# Shaping a minibinder against CcmA

CcmA, here from Rhodospirillales, is the ATP-binding subunit of the heme ABC exporter. The site is a surface of helices and loops that combines hydrophobic side chains, exposed backbone and several positive charges.

Target sequence: MPFPIRGLCYGPGMGAEGFEPTTFSGTGLACRRGGHSVFAGLDFAVGSGQVLVLRGANGSGKTTLLRLMAGLANLSTGILSWDGIPIDHDPEAHGIRTRLVGHQDGVKSGLTVAENLTFAANLQGGAPEAAIQNALHRFGLGRLADLPGRVLSAGQRHRLALARLLVVPAPLWLLDEPTNALDEEAFATLSAVIADHRTKGGMVVVASHGTAPTTDAVALDLGRFTATPAPHWSDAA

Starting binder, 72 residues: MDDDDDDDETPEELARRFRRNPLLLEDFWDKNPDDEDGDVLRSFLRQLKKIPPSDRPPSLVRFIKLLEKKLR

Predicted complex (target, then binder):
């Protein structure tokens, strides 16, 4: 029997029992932006059912760290791992396990609301129409399904971006300021969605400067890892 | 306000990496904003089709078919 074939594609998120227990971690992470060191020596771990809240001033590397976690940016140093196995060992499996809702909503003006979500779902492996409709309804977009994306308000575009989380299951959610500009109802919806995800053993990393949309989160203050020009290369020469 | 230019890869480099991380395609999709006349979708389709058919994972094949149908 050939195995293990792929850890995630056999569905920890597809059953009533939830996601398989796992830990996503980083060790000795560093990042640079525009040639400047932003942080270094950053360590973290997030396990099944946990939320990690990234704190720090604008420019502290929160968005960059989320993109490193997603495998969308190259690490200067350090290792990202699932249960101690580096993500570059199987980048496809990492991508399947991970969802990113970033700064940009990705909504296409010429696609309908439902088509926008359908296209996103196909990038993630595809989903039945019922999953599309249920995600739209959860975020209050069900009545807008046939309208073009260009008629959505900024808040509705943001809700549509968040609805992508509900279409194809993945244990790790990476959320970049997801509560920004949410009204009270949308905030409550996102909080409930995150709570449901956690009860299934899902994990969340959320960059937020305000009230996080969850309880019992662990904070990671990026300010504690602010990089200074390292004298090691100048001294070693 | 944000200067996010960490996506400097050519279409060919992105094609090679799409096989390795499905999130790269989604990120590329998200970073291409508003399509008032379908020009963004057509440009995106054109770039995806630079990926040789033999290198297109099943999810990309389905996505290209959806785009072609929409833009017909």
């Amino acid at each position: 029997m050939p195995f293990p074939i792929r850890g995630l594609c056999y569905g920890p998120g597809m059953g009533a029992e939830g996601f398989e227990p796992t830990t996503f971690s980083g060790t000795g992470l560093a990042c640079r932006r525009g040639g400047h060191s932003v942080f270094a020596g950053l360590d973290f771990a997030v396990g099944s059912g946990q939320v990690l809240v990234l704190r720090g001033a604008n420019g502290s590397g929160k968005t960059t760290l989320l993109r490193l976690m997603a495998g969308l940016a190259n690490l200067s140093t350090g290792i990202l791992s699932w249960d101690g196995i580096p993500i570059d060992h199987d980048p496809e499996a990492h991508g399947i396990r991970t969802r990113l809702v970033g700064h940009q909503d990705g909504v296409k003006s010429g696609l309908t609301v439902a088509e926008n979500l359908t296209f996103a779902a196909n990038l993630q492996g595809g989903a039945p129409e019922a999953a599309i409709q249920n995600a739209l309804h959860r975020f209050g977009l069900g009545r807008l399904a046939d309208l073009p994306g260009r008629v959505l308000s900024a808040g509705q575009r943001h809700r549509l971006a968040l609805a992508r989380l509900l279409v194809v299951p993945a244990p790790l959610w990476l959320l970049d300021e997801p509560t920004n500009a949410l009204d009270e109802e949308a905030f409550a919806t996102l909080s409930a969605v995150i709570a449901d995800h956690r009860t299934k053993g899902g994990m969340v990393v959320v960059a937020s400067h305000g009230t996080a949309p969850t309880t019992d989160a662990v904070a990671l203050d990026l300010g504690r890892f602010t990089a200074t020009p390292a004298p090691h290369w100048s001294d070693a020469a | 306000m944000d200067d996010d230019d960490d996506d400097d890869e050519t279409p060919e480099e992105l094609a090679r990496r799409f096989r390795r991380n499905p999130l790269l395609l989604e990120d590329f999709w998200d970073k291409n904003p508003d399509d008032e006349d379908g020009d963004v979708l057509r440009s995106f389709l054109r770039q995806l089709k630079k990926i040789p058919p033999s290198d297109r994972p099943p999810s990309l094949v389905r996505f290209i078919k959806l785009l072609e149908k929409k833009l017909r």

Every structure and binding effect here, however plausible, is computed and not measured.

The binder's second helix lies across the site, with Leu23 against target Ala70, Gly95 and Thr98, and Trp29 against target Lys108, Leu111, Phe119 and Leu123. Its fourth helix also meets the target's Phe119 patch. Each variant is made from, and compared with, the best binder so far, which I call the working design.

## The second and fourth helices

Within the binder, Asp30Asn and Leu67Ile together leave the predicted affinity about the same. Asn30 still touches target Gly106 but, being neutral, gives up the salt bridge to target Arg164, while Ile67 meets target Phe119 as leucine did. That bridge seems dispensable here. Neither swap is kept.

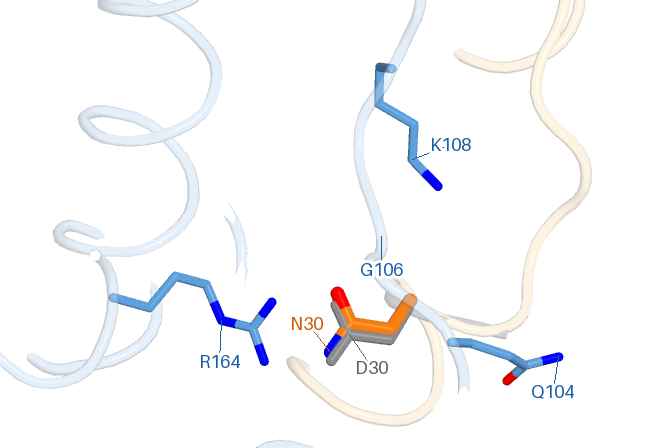
Asp30Asn, with the old side chain in gray, the new one in orange, and target Gln104, Gly106, Lys108 and Arg164 in blue. These views use one predicted model apiece and draw its polar contacts as dashes; the text follows the consensus of the predictions, so the two can differ.

Phe63Tyr, Leu66Glu and Lys70Arg leave a weaker binder in the prediction and are dropped. Tyr63 holds target Leu123 but loses Phe119, Glu66 leaves target Phe119 and Asn122, and Arg70 lacks lysine's salt bridge to target Glu115. The hydrophobic patch probably dislikes the added polarity, though no one swap can be blamed.

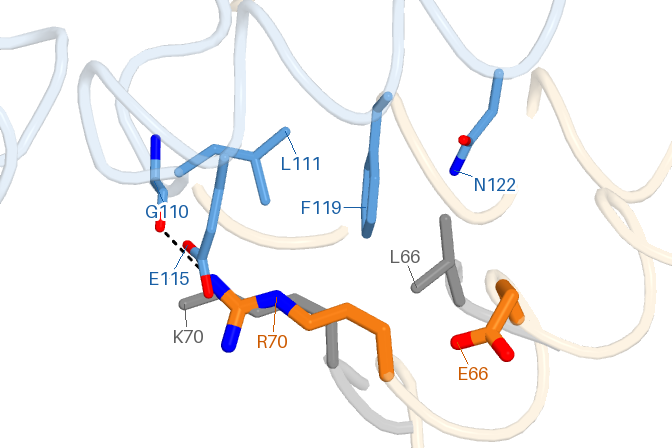
Lys70Arg and Leu66Glu, with target Leu111, Glu115, Phe119 and Asn122.

Following Leu23Trp, the target is expected to be bound worse than by the working design, which stands. The indole leaves target Ala70 and Thr98 for Ile96 and Gln124, and binder Arg20 and Asn21 lose hydrogen bonds to the backbone of target Glu92 and Ala70. I infer that the ring is too bulky for leucine's seat.

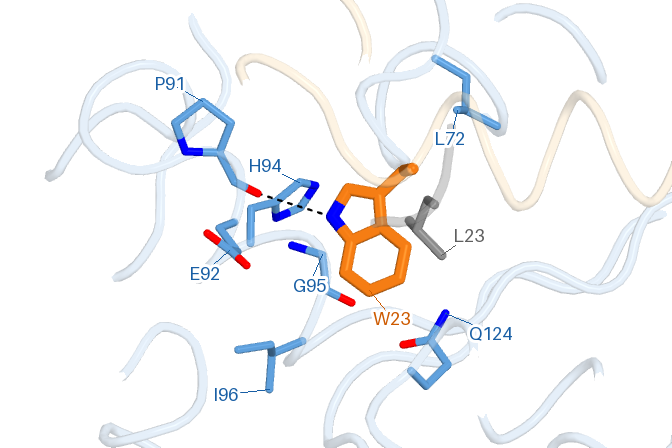
Leu23Trp, with target Leu72, Glu92, Gly95, Ile96 and Gln124.

The modelled grip of the Asp6Glu and Asp27Glu variant neither tightens nor loosens appreciably. Binder position 6 has no lasting contact either way, and Glu27 preserves both the salt bridge to target Arg67 and the contact with Leu72. Either acid apparently reaches, and both aspartates stay.

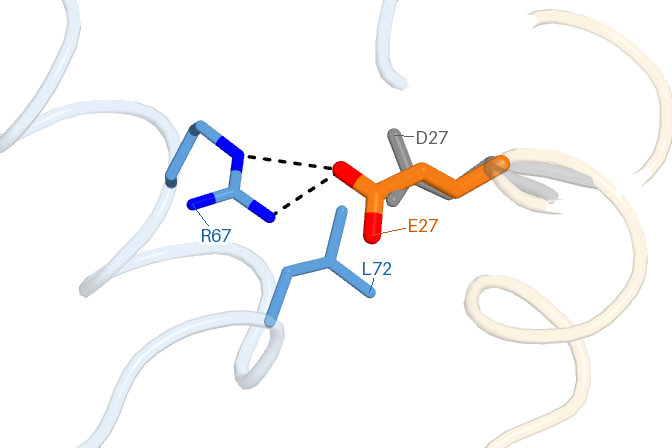
Asp27Glu, with target Arg67 and Leu72.

If the binder takes on Glu26Met, its engagement with the target is predicted to be enhanced. Glutamate lay against target Leu123 and Gln124, hydrogen-bonding to the latter. Methionine forfeits that bond but extends its contacts to target Ala120 and Arg164, while binder Phe44 gains target Leu123. A flexible, nonpolar chain probably suits these largely hydrophobic surroundings better than a carboxylate, which is costly to strip of water. Met26 joins the working design.

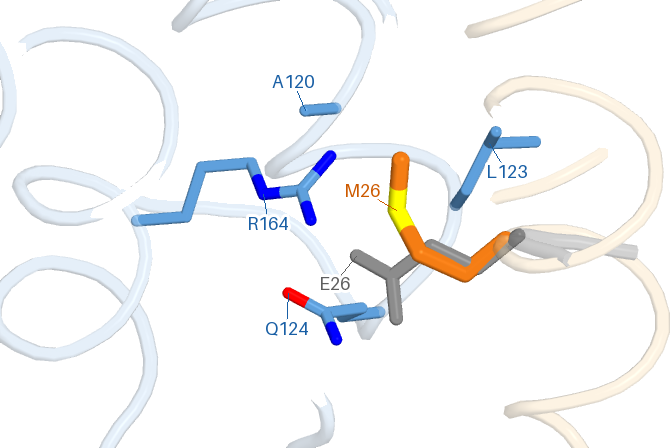
Glu26Met, with target Ala120, Leu123, Gln124 and Arg164.

The calculation gives reason to expect that Pro22Val, Leu25Phe and Phe63Asp make binding far weaker. Binder Pro22 had rested on target Gly95, Leu25 on target Leu123, and Phe63 on target Phe119, Asn122 and Leu123. The variant cannot be placed reliably, so its contacts are unknown. A charge facing the hydrophobic patch is a natural suspect, but all three swaps are discarded together.

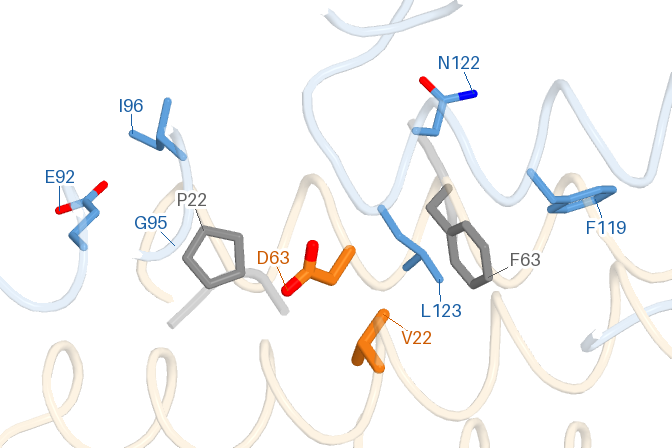
Pro22Val and Phe63Asp laid onto the earlier design's pose, with target Gly95, Phe119, Asn122 and Leu123.

## Around the target's Lys108 loop

Within the binder, Trp29Phe sharply decreases the predicted affinity. In the working design, the tryptophan hydrogen-bonds to the backbone of target Gly106 and spans Lys108, Leu111, Phe119 and Leu123. Phenylalanine retains only target Lys108, including a backbone hydrogen bond, and Phe119. Its smaller ring, which has no NH to donate, presumably fills the space poorly. Trp29 stays.

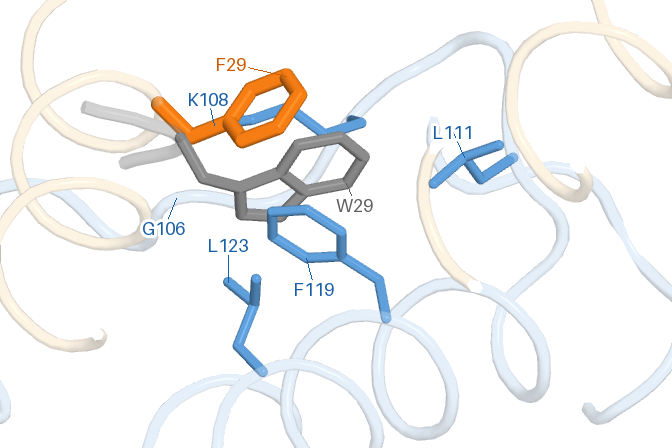
Trp29Phe, with target Gly106, Lys108, Leu111, Phe119 and Leu123.

Asp35Glu and Lys70Tyr leave the binder a stronger one by prediction, and both are carried forward. Tyr70 gives up the salt bridge to target Glu115 and lies against Lys108 and Leu111, where an aromatic ring can cover nonpolar carbon. Binder position 35 has no steady contact before or after. Tyrosine is thus the likelier cause, but it is not tested alone, and the pose also shifts.

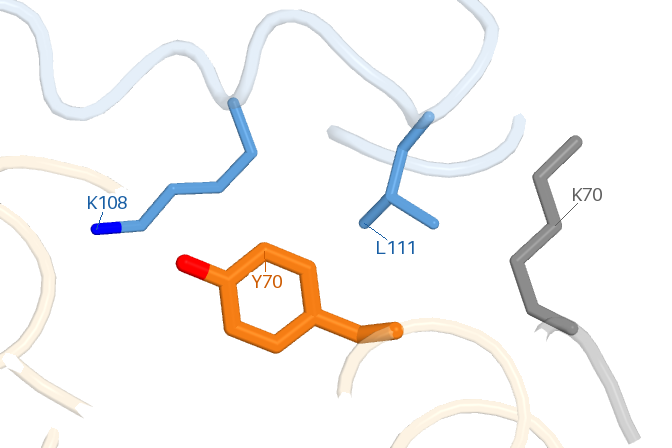
Lys70Tyr, with the old binder laid onto the new pose and target Lys108 and Leu111 drawn.

Following Asp3Pro and Trp29Phe, the target should, on the modelling, be bound far worse than by the working design. Binder position 3 stays clear of the target. Phe29 gains target Leu123 but loses Gly106 and Leu111, and binder Asn32 loses its backbone hydrogen bond to target Lys108. This echoes the result for Trp29Phe alone, and neither swap is kept.

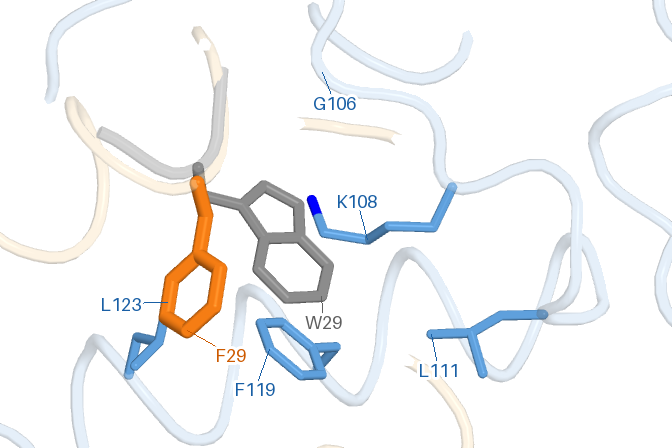
Trp29Phe, with target Gly106, Lys108, Leu111, Phe119 and Leu123.

## The ends of the second helix and its neighbors

The computed grip of the variant with Arg20Lys, Leu23Ile and Pro33Ile loosens. Lys20 hydrogen-bonds to target Asn74, replacing arginine's backbone bond to Glu92. Ile23 adds target Ala70, Leu72 and Leu100, and Ile33 just grazes target Lys108. However, the pose moves and binder Trp29 loses target Gly106 and Leu111, so local gains may come at the expense of the fit elsewhere. The working design is unchanged.

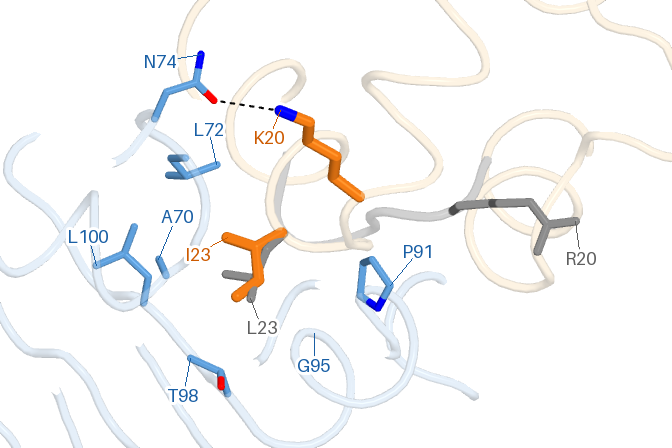
Leu23Ile and Arg20Lys, with target Ala70, Leu72, Asn74, Gly95, Thr98 and Leu100.

If the binder takes on Leu24Gln, Leu48Phe and Lys69Glu, its predicted engagement is enhanced, and all three enter the working design. Gln24 touches target Leu72 as leucine did, position 48 has no regular target contact, and Glu69 abandons lysine's salt bridge to target Glu115. In the shifted pose, binder Asn21 bonds to the backbone of target Ala70 and binder Asp34 reaches target Ser109, while binder Trp29 loses its bond to target Gly106. The swapped residues' own contacts do not explain the gain.

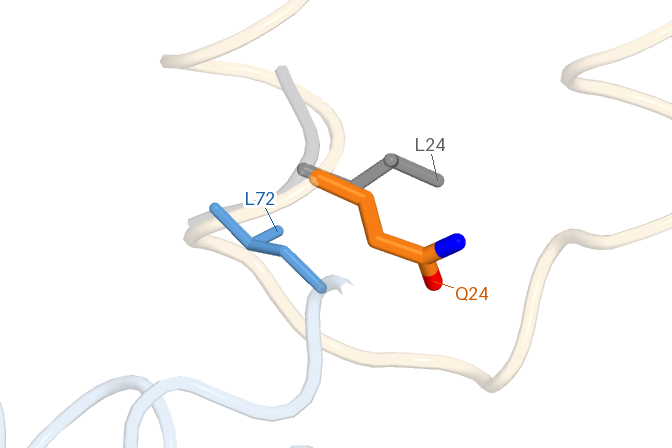
Leu24Gln, with target Leu72.

There is reason, from the prediction, to expect that Leu23Ile with Trp29Phe makes binding much weaker. Leucine had sat against target Ala70, Gly95 and Thr98, and tryptophan against target Lys108 and Phe119, but no trustworthy arrangement emerges for the variant. Disturbing both ends of the helix may be too much, although Trp29Phe was already damaging alone. Both are dropped.

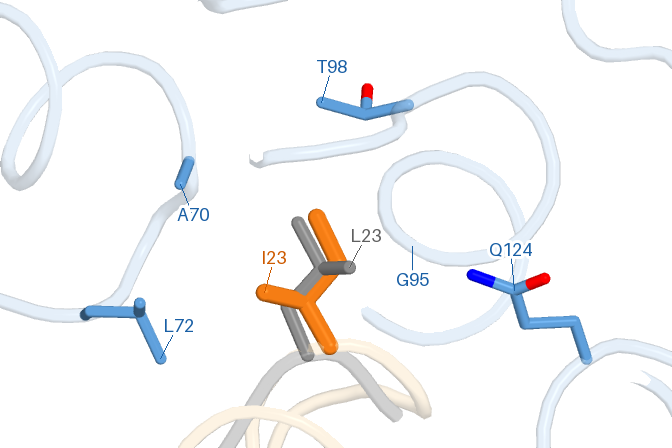
Leu23Ile, with target Ala70, Leu72, Gly95, Thr98 and Gln124.

## The flank near the target's Arg67

Within the binder, Asp3Pro and Lys31Val greatly decrease the modelled affinity and are not kept. Pro3 loses a faint contact with target Arg33. Lys31 lay against target Gln104, close to the like charge of target Arg67, whereas Val31 only brushes Gln104. Removing that repulsion might have helped, but valine is short and a poor helix former. The contacts alone hardly account for so large a loss.

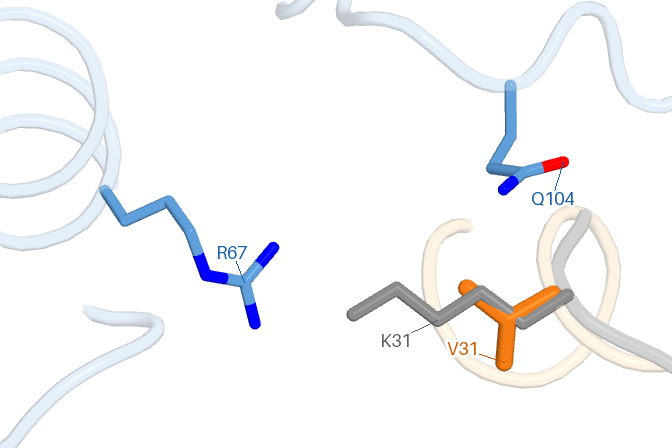
Lys31Val, with target Arg67 and Gln104.

Asp3Pro, Arg17Lys and Asn32Tyr leave a binder predicted to be about equally good, so the working design stands. Binder positions 3 and 17 lose marginal contacts with target Arg33 and Asn74, respectively. Tyr32 keeps the hydrogen bond to target Lys108, which runs through the backbone and needs no particular side chain. Since Pro3 is tolerated here, Lys31Val becomes the likelier cause of the previous loss.

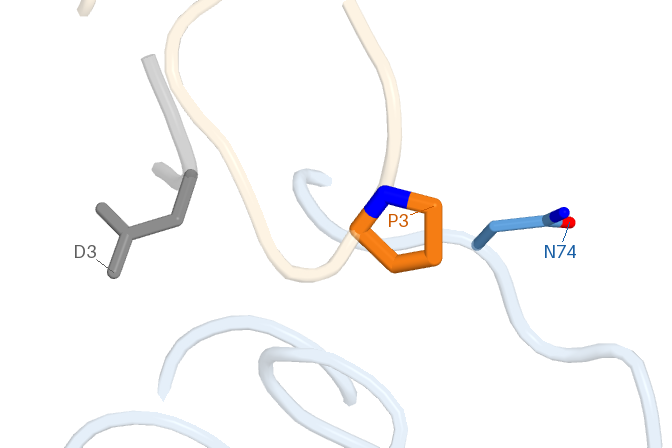
Asp3Pro, with the old binder laid onto the new pose and target Asn74 drawn.

Following Asp4Glu, Asp27Tyr and Trp29Phe, the target is predicted to be bound far worse than by the working design. Glu4 skims target Arg67, and Tyr27 replaces the salt bridge to that arginine with a hydrogen bond and nonpolar contact. Phe29 adds target Leu123, but binder Arg62 loses its bonds to the backbone of target Asn122 and Leu123. With Trp29Phe present, the tyrosine cannot be judged separately. None is kept.

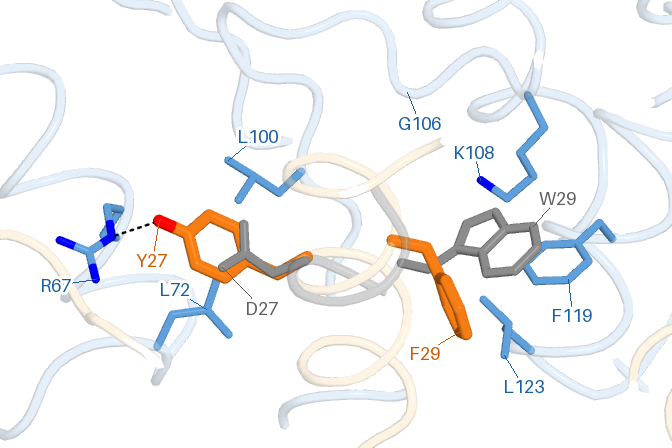
Trp29Phe and Asp27Tyr, with target Arg67, Leu72, Lys108, Phe119 and Leu123.

## The final complex

The best design carries Leu24Gln, Glu26Met, Asp35Glu, Leu48Phe, Lys69Glu and Lys70Tyr. It is predicted to bind far better than the start, with a confidently modelled interface.

Final sequence: MDDDDDDDETPEELARRFRRNPLQLMDFWDKNPDEEDGDVLRSFLRQFKKIPPSDRPPSLVRFIKLLEEYLR

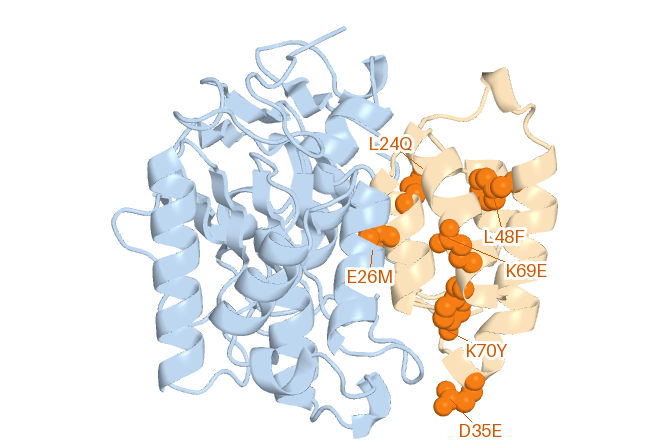
The final complex, with the target pale blue, the binder pale orange and the side chains that differ from the start as orange spheres.

## What this target wants

The predictions favor tryptophan at binder position 29, against target Lys108 and Phe119. Every variant with phenylalanine there fares far worse, even once the working design has lost the Gly106 bond, which suggests that ring size matters. They also favor leucine over tryptophan at 23, beside target Ala70, Gly95 and Thr98, and methionine over glutamate at 26, against target Ala120 and Leu123.

On the weaker evidence of combined swaps, they favor hydrophobic Phe63 and Leu66 over the target's Phe119 patch, tyrosine at 70 by target Leu111, and keeping the binder's Lys31. Either acid serves at 27, opposite target Arg67, while salt bridges to target Glu115 and Arg164 look expendable. The things to avoid appear to be a smaller ring at 29, excess bulk at 23, and acidic side chains facing the hydrophobic patch.